The starting design was a nanobody set against a DUF2313 domain-containing protein, with all three binding loops and a little of its framework touching the target.

Target sequence: MHQVYVDIIVDAIIEQYQTEENFYSAYQIQAADWQAWKEGQFGLDNEVMQKIKNLFTDYEWMLTQKILRQTILFPEKRNLAVSEYKRLKTTIAKKWLQSDLGVVELIPNNKQEQEIAAGYIDLKVTLAYGEWGFDDIITFRLPATIQRQLEGSKVELLDWVNENLMDTYVGE

Starting nanobody: QLQLVESGGGLVQAGGSMRLSCAASRNIIDYIMGWHRQAPGKQRELVAKIRFDRTSYADSVKGRFTISRDNTKNTVYLQMNSLKVEDTAVYYCAAIEMGSPEEYWGQGTQVTVSS

Predicted structure:
Amino acid sequence: MHQVYVDIIVDAIIEQYQTEENFYSAYQIQAADWQAWKEGQFGLDNEVMQKIKNLFTDYEWMLTQKILRQTILFPEKRNLAVSEYKRLKTTIAKKWLQSDLGVVELIPNNKQEQEIAAGYIDLKVTLAYGEWGFDDIITFRLPATIQRQLEGSKVELLDWVNENLMDTYVGE
Amino acid sequence: QLQLVESGGGLVQAGGSMRLSCAASRNIIDYIMGWHRQAPGKQRELVAKIRFDRTSYADSVKGRFTISRDNTKNTVYLQMNSLKVEDTAVYYCAAIEMGSPEEYWGQGTQVTVSS
């Protein structure tokens, strides 16, 4: 597996499972084999790779391929793959929400298969294709305090996203 | 502009097989590709779509139809097996560029299944 994919995948695993060990031990992968995979020296089972791909929407997975291509053309960006991926996700999601076809919603943690902690909530941004279907989706794992903040303040979710998503999700 | 040209339609006996092809004018890797059909007197319906290696099918064709693509040839296929008279329709190749609402459509190809 190319190192750019490994870095983005590991970040997504930590985001969802809090640690790499929580993920790989749940699938009975030995720590040494996991480390060998990260170094391009071991292949994971197709079932495990499918679980990894399921951490990403189709659109998000396509974005990882764009980041890989960018780092082939501009090798100096390889160490920035995770931050570039997160920045690209956020920029595109905000662009979708500037159109009439963009939809944003909060998804409570109890709808996630792999709930790790009650302190998180998912933000889902959809580009809806109408009756065609097969909509594109970008997701963001955010602190759950944001849900309570929005409910208490009556700030609309779209306004919050436009003003705060980049700083909150990507950080500084 | 993405251009789509269907081929491979025609007349086939019930129970038979047919393969439709859709040639794209450029690389299709960043597109959702699909097949729709419109039978006489009915609304157009999605038959199959493909995104990367993931596929989705209408219930009426599951197990009988297979969508596939060859990105090196910029071509999408619909393999139709165990054809039924009710599969008679004009079949359209269609595409959406991922992350954009713009749709691209071919001219359609007639498939007629005789009993």

Residues are numbered sequentially along each chain, not by an antibody scheme. The structures and outcomes described here were computed with a structural model, so they are plausible but unverified by measurement.

A target loop presented three aromatic residues, Y129, W132 and F134, around which the binder gathered I32, H36, K49, R51, A94 and I96. A nearby target helix offered D58, Y59, M62 and K66 to binder D30, F52, R54 and M98. Salt bridges reached the target's D58, K66 and D136.

## Candidate 1: D30S+I96Q+E97Q

Binder D30, in CDR1, lay against target M62 and paired with K66. In CDR3, I96 rested on target Y129 and W132, while E97 grazed Y129. Swapping all three was predicted to be tolerated, without gain, and the starting design remained the incumbent. S30 let go of the helix and binder M98 left M62, but Q96 kept both aromatic contacts and binder E103 gained a hydrogen bond to W132, perhaps in compensation.

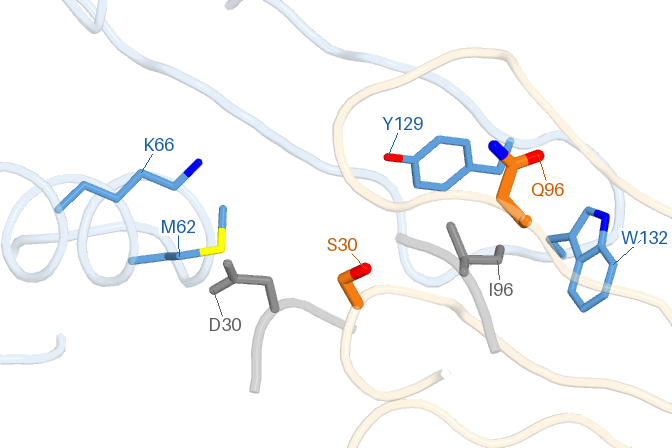
I96Q and D30S, with old side chains gray, new ones orange, and target M62, K66, Y129 and W132 blue. The close-ups each come from a single predicted structure, whose polar contacts are dashed; the text counts only contacts that most of the models share.

## Candidate 2: G99V

The backbone of G99, in CDR3, hydrogen-bonded to target W96, Y129 and D136. With valine there, the candidate scored below the incumbent. It could not be placed reliably, possibly because a branched side chain obstructed the close approach that glycine allowed.

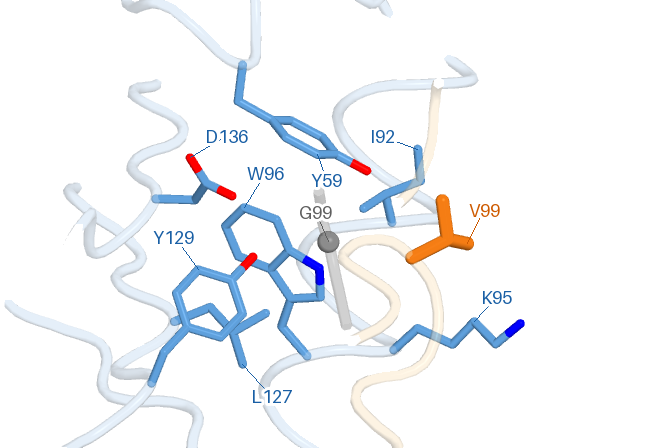
G99V among target residues including W96, Y129 and D136.

## Candidate 3: I96V+G99S+S100F

These CDR3 swaps altered I96 on target Y129 and W132, the hydrogen-bonding G99, and S100, which brushed target L127 and Y129. The predicted effect was strongly negative. No dependable pose emerged. Losing glycine again was a plausible cause, though the swaps were not separated.

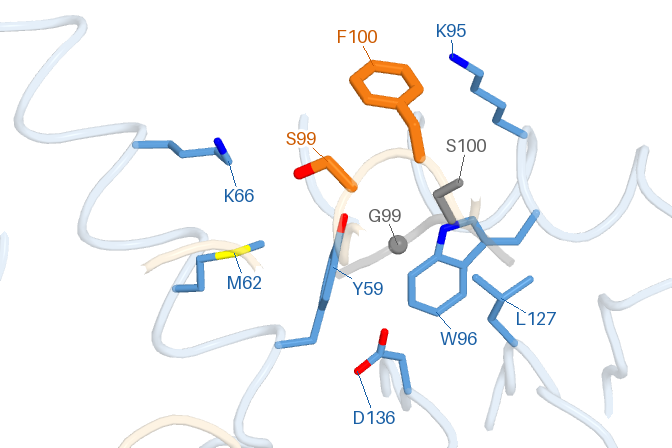
G99S and S100F near target Y59, W96, L127 and D136.

## Candidate 4: A94Y

Tyrosine replaced A94, whose methyl group met target W132 at the base of CDR3. The swap was predicted to be severely damaging. The nanobody found no convincing position, suggesting that there was no room for another ring beside the tryptophan.

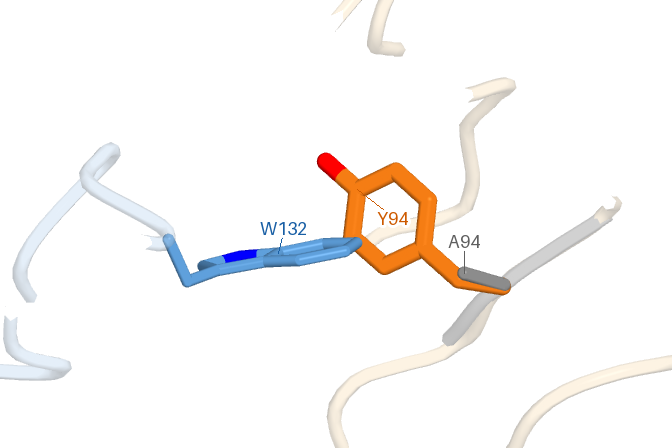
A94Y beside target W132, with the variant laid onto the earlier pose.

## Candidate 5: D30W+F52H

Binder D30 touched target M62 and formed a salt bridge with K66, while F52, in CDR2, leaned on target D58. The modelled interaction got stronger, and this candidate became the incumbent. W30 spread across target M62, Q65 and K66, H52 made no lasting contact, and binder E103 hydrogen-bonded to target W132. Covering the helix with a broad ring may have outweighed the lost salt bridge, but neither swap was tested alone.

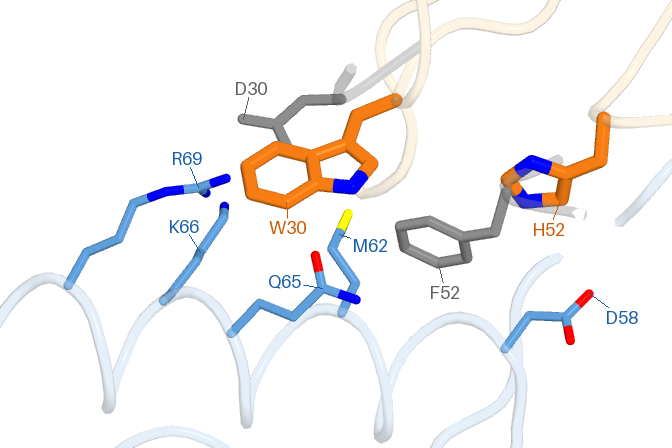
D30W and F52H along target D58, M62, Q65 and K66.

## Candidate 6: W30N+R51G

Binder W30 covered the target helix. R51, in CDR2, lay against target F134, hydrogen-bonded to its backbone and paired with D136. Shrinking both was expected to hurt badly. No trustworthy arrangement remained, probably because two parts of the interface lost support together.

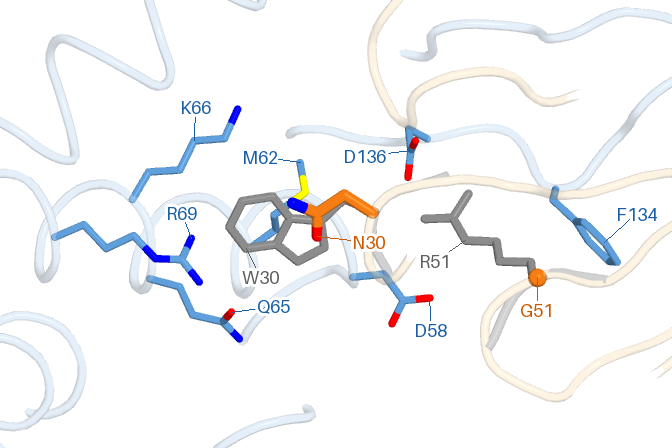
R51G and W30N laid onto the earlier pose, near target M62, K66, F134 and D136.

## Candidate 7: M33A+R51Y

M33, in CDR1, only skimmed target W132, whereas binder R51 held target F134 and D136. This pair of swaps scored far below the incumbent. A33 remained marginal, and Y51 touched F134 but made neither the hydrogen bond nor the salt bridge. New contacts from binder M98 and G99 apparently could not compensate, though M33A may have shared the blame.

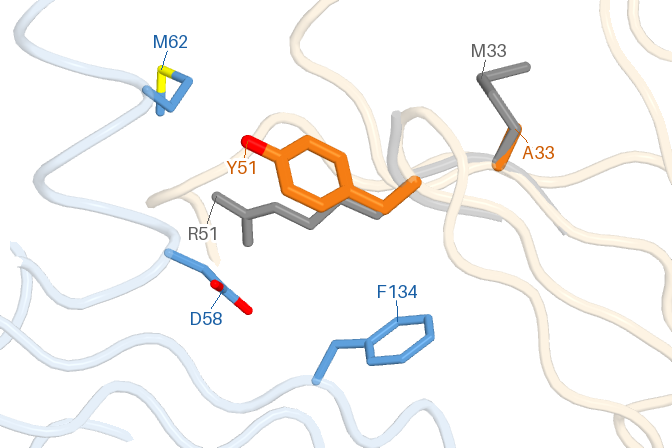
R51Y and M33A with target D58, M62 and F134, the old binder laid onto the new pose.

## Candidate 8: R51G

A single swap removed the binder arginine that engaged target F134 and D136. The modelled interaction got much weaker. G51 scarcely reached F134, and its neighbours rearranged: binder K49 moved its hydrogen bond from the backbone of target W132 to G133, and binder I32 left W132. The long, positive side chain seemed to anchor this region.

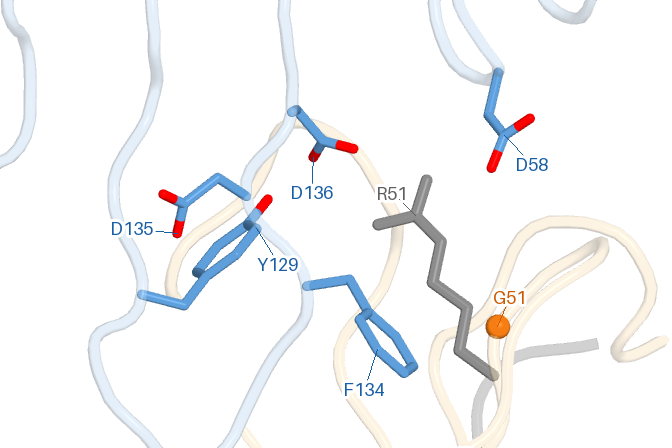
R51G facing target D58, F134, D135 and D136.

## Candidate 9: E97D

Binder E97, in only faint contact with target Y129, was shortened by one carbon with its charge preserved. The predicted effect was negative. D97 was equally peripheral, but binder P101 lost Y129 and binder E103 lost its bond to target W132, suggesting an indirect effect through the shape of CDR3.

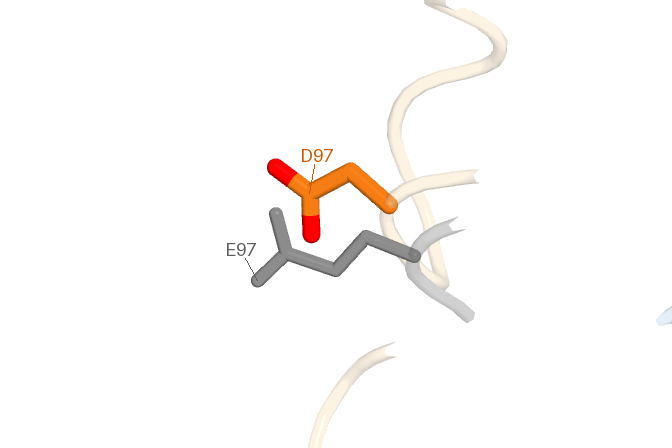
E97D, with no target residue near enough to be drawn.

## Candidate 10: I96P

Proline took the place of binder I96, which sat on target Y129 and W132. The candidate scored far below the incumbent. P96 still touched both rings, and only the contact between binder P101 and Y129 disappeared, which hardly explained so large a drop. Proline's constrained backbone may have suited this particular design poorly.

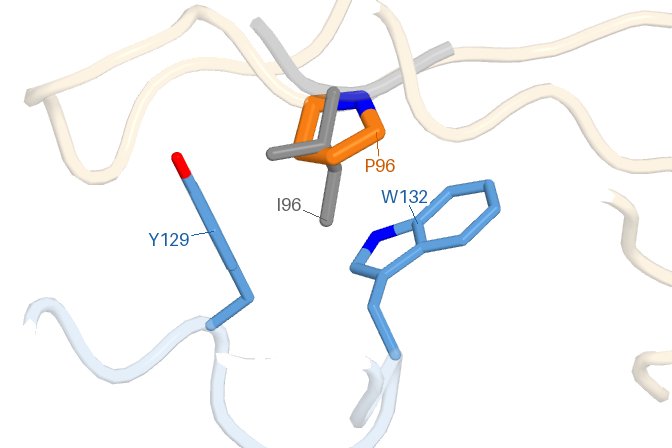
I96P against target Y129 and W132, the old binder laid onto the new pose.

## Candidate 11: W30S+R51F+G99F

Each binder loop received a swap: at W30 on the target helix, at R51 on target F134 and D136, and at G99, bonded to target W96 and Y129. Together they were predicted to be highly damaging. The model gave no reliable pose, consistent with the earlier costs of losing the charge at 51 or the glycine at 99.

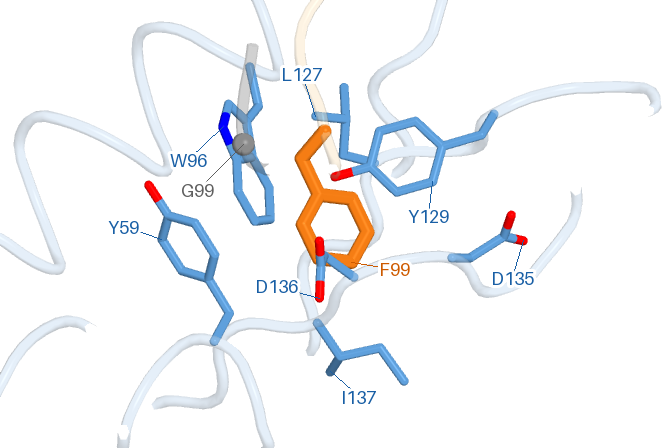
G99F laid onto the earlier pose, amid target W96, L127, Y129 and D136.

## Candidate 12: R51K

Lysine replaced binder R51, the partner of target F134 and D136. The swap was predicted to be advantageous and was carried into a new incumbent. K51 preserved arginine's interactions and added a hydrogen bond to the backbone of target D135. Binder H52 reached target D58 and binder M98 met target Y59 and D136, although binder E103 lost its hydrogen bond. Lysine probably delivered the same charge in a better-fitting shape.

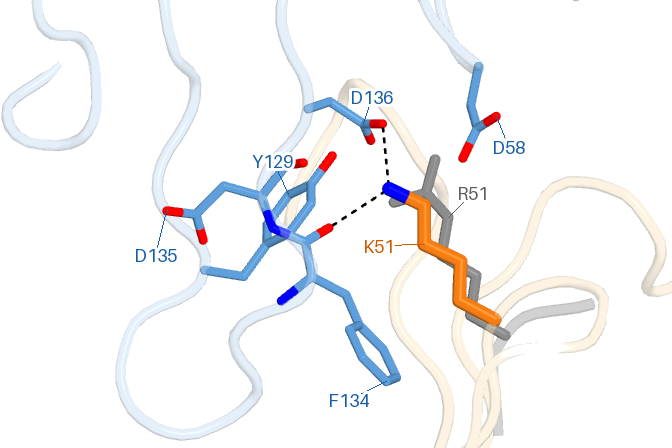
R51K beside target F134, D135 and D136.

## Candidate 13: E97D

Binder E97, still just grazing target Y129, was shortened again, now alongside K51. This was expected to hurt. D97 had no persistent contact, and its neighbour M98 came away from target Y59 and D136. In both backgrounds, glutamate appeared to help position other CDR3 residues.

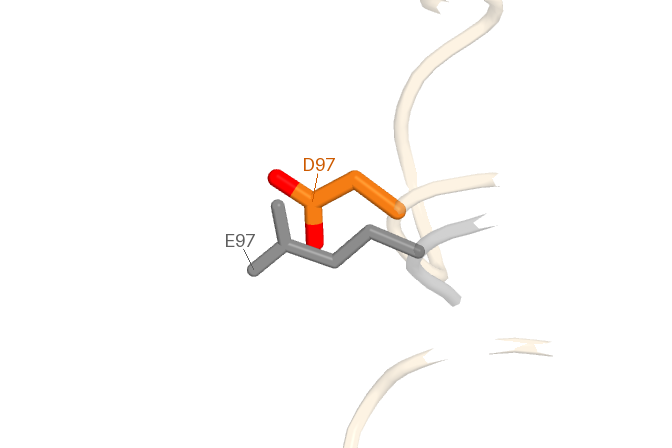
E97D, with no target residue within drawing distance.

## Candidate 14: M33V+E103W

Binder M33 and E103 both sat at the fringe of target W132. With valine and tryptophan in their places, the modelled interaction got weaker. W103 settled against W132 while V33 stayed peripheral, so the contacts did not explain the decline.

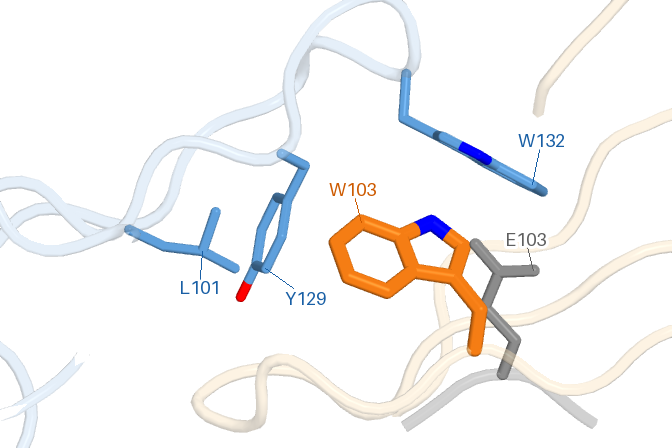
E103W near target L101, Y129 and W132.

## Candidate 15: I32A+A94S

I32, in CDR1, touched target Y129, W132 and F134, and binder A94 adjoined W132. Trimming one and making the other polar had a strongly negative predicted effect. A32 retained only W132, which S94 hardly reached. Thinner nonpolar packing around the rings was the likely cause, with each swap's share unknown.

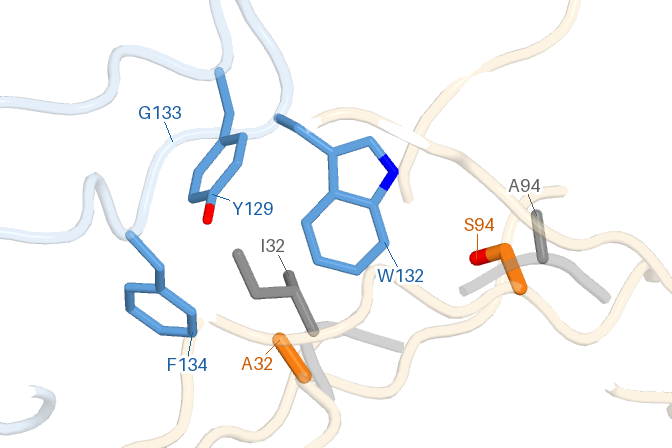
I32A and A94S around target Y129, W132, G133 and F134.

## Candidate 16: W30L+K49W+R54N

Binder W30 now rested on target M62 and Q65. In CDR2, K49 lay along target W132 and F134 and bonded to the W132 backbone, while R54 also touched F134. The candidate scored far below the incumbent. It had no well-defined pose, so crowding of the aromatic loop by W49 was only one possible explanation.

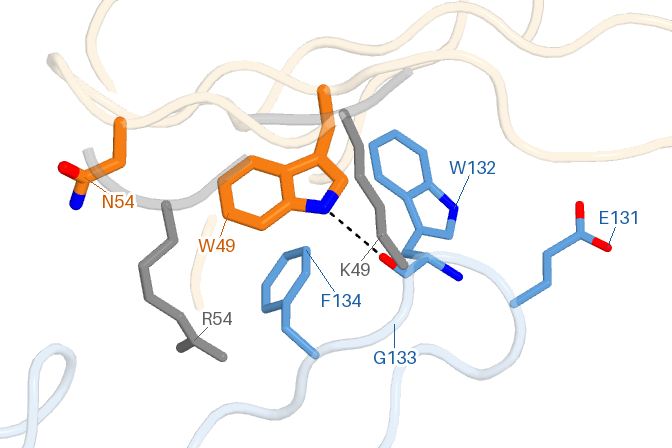
K49W and R54N by target E131, W132, G133 and F134.

## Candidate 17: H52F+D53E+I96P

Binder H52 touched target D58, binder D53 had no regular partner, and binder I96 lay on target Y129 and W132. The predicted effect was positive, making this the incumbent. The restored F52 covered target D58, Y59 and M62, E53 stayed free, and P96 kept both rings. Binder I29 gained M62, and W30 gained target Y59 and L63, while binder M98 left Y59 and D136. Fuller coverage of the helix may explain the gain, though no single swap could be credited. Proline had been very damaging alone, so its effect apparently depended on the surrounding sequence.

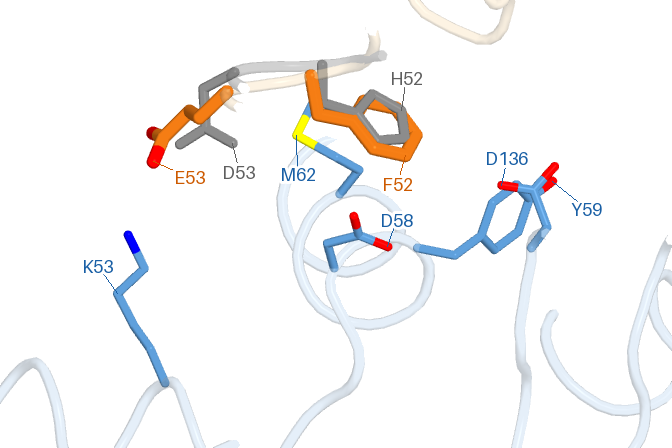
H52F and D53E near target D58, Y59 and M62, the old binder laid onto the new pose.

## What the predictions favored

Candidate 17 was the best design and scored far above the start, from which it differed by D30W+R51K+D53E+I96P.

Final nanobody: QLQLVESGGGLVQAGGSMRLSCAASRNIIWYIMGWHRQAPGKQRELVAKIKFERTSYADSVKGRFTISRDNTKNTVYLQMNSLKVEDTAVYYCAAPEMGSPEEYWGQGTQVTVSS

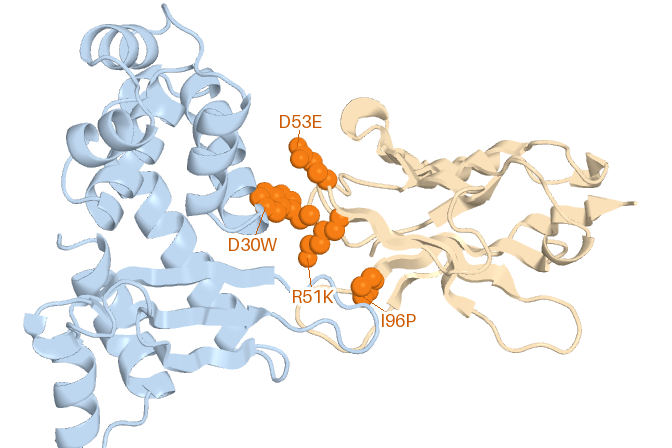
The final complex, with the target pale blue, the binder pale orange and side chains changed from the start as orange spheres.

On the target helix, the predictions favored broad aromatic cover, supplied by binder W30 and F52 around target Y59 and M62, with binder R54 pairing with target D58. Around target Y129, W132 and F134, they favored close nonpolar packing from binder I32 and a small A94, flanked by H36 and K49. Binder position 51 called for a positive side chain able to reach target D136 and the adjacent backbone, with lysine preferred to arginine.

The swaps to avoid were those that removed that charge, put bulk at binder position 94, thinned the packing around the rings or shortened E97. Every candidate replacing binder G99 also scored lower, although its hydrogen bonds did not persist in the final model. Position 96 accepted several side chains, but proline there was favored only in combination with other swaps.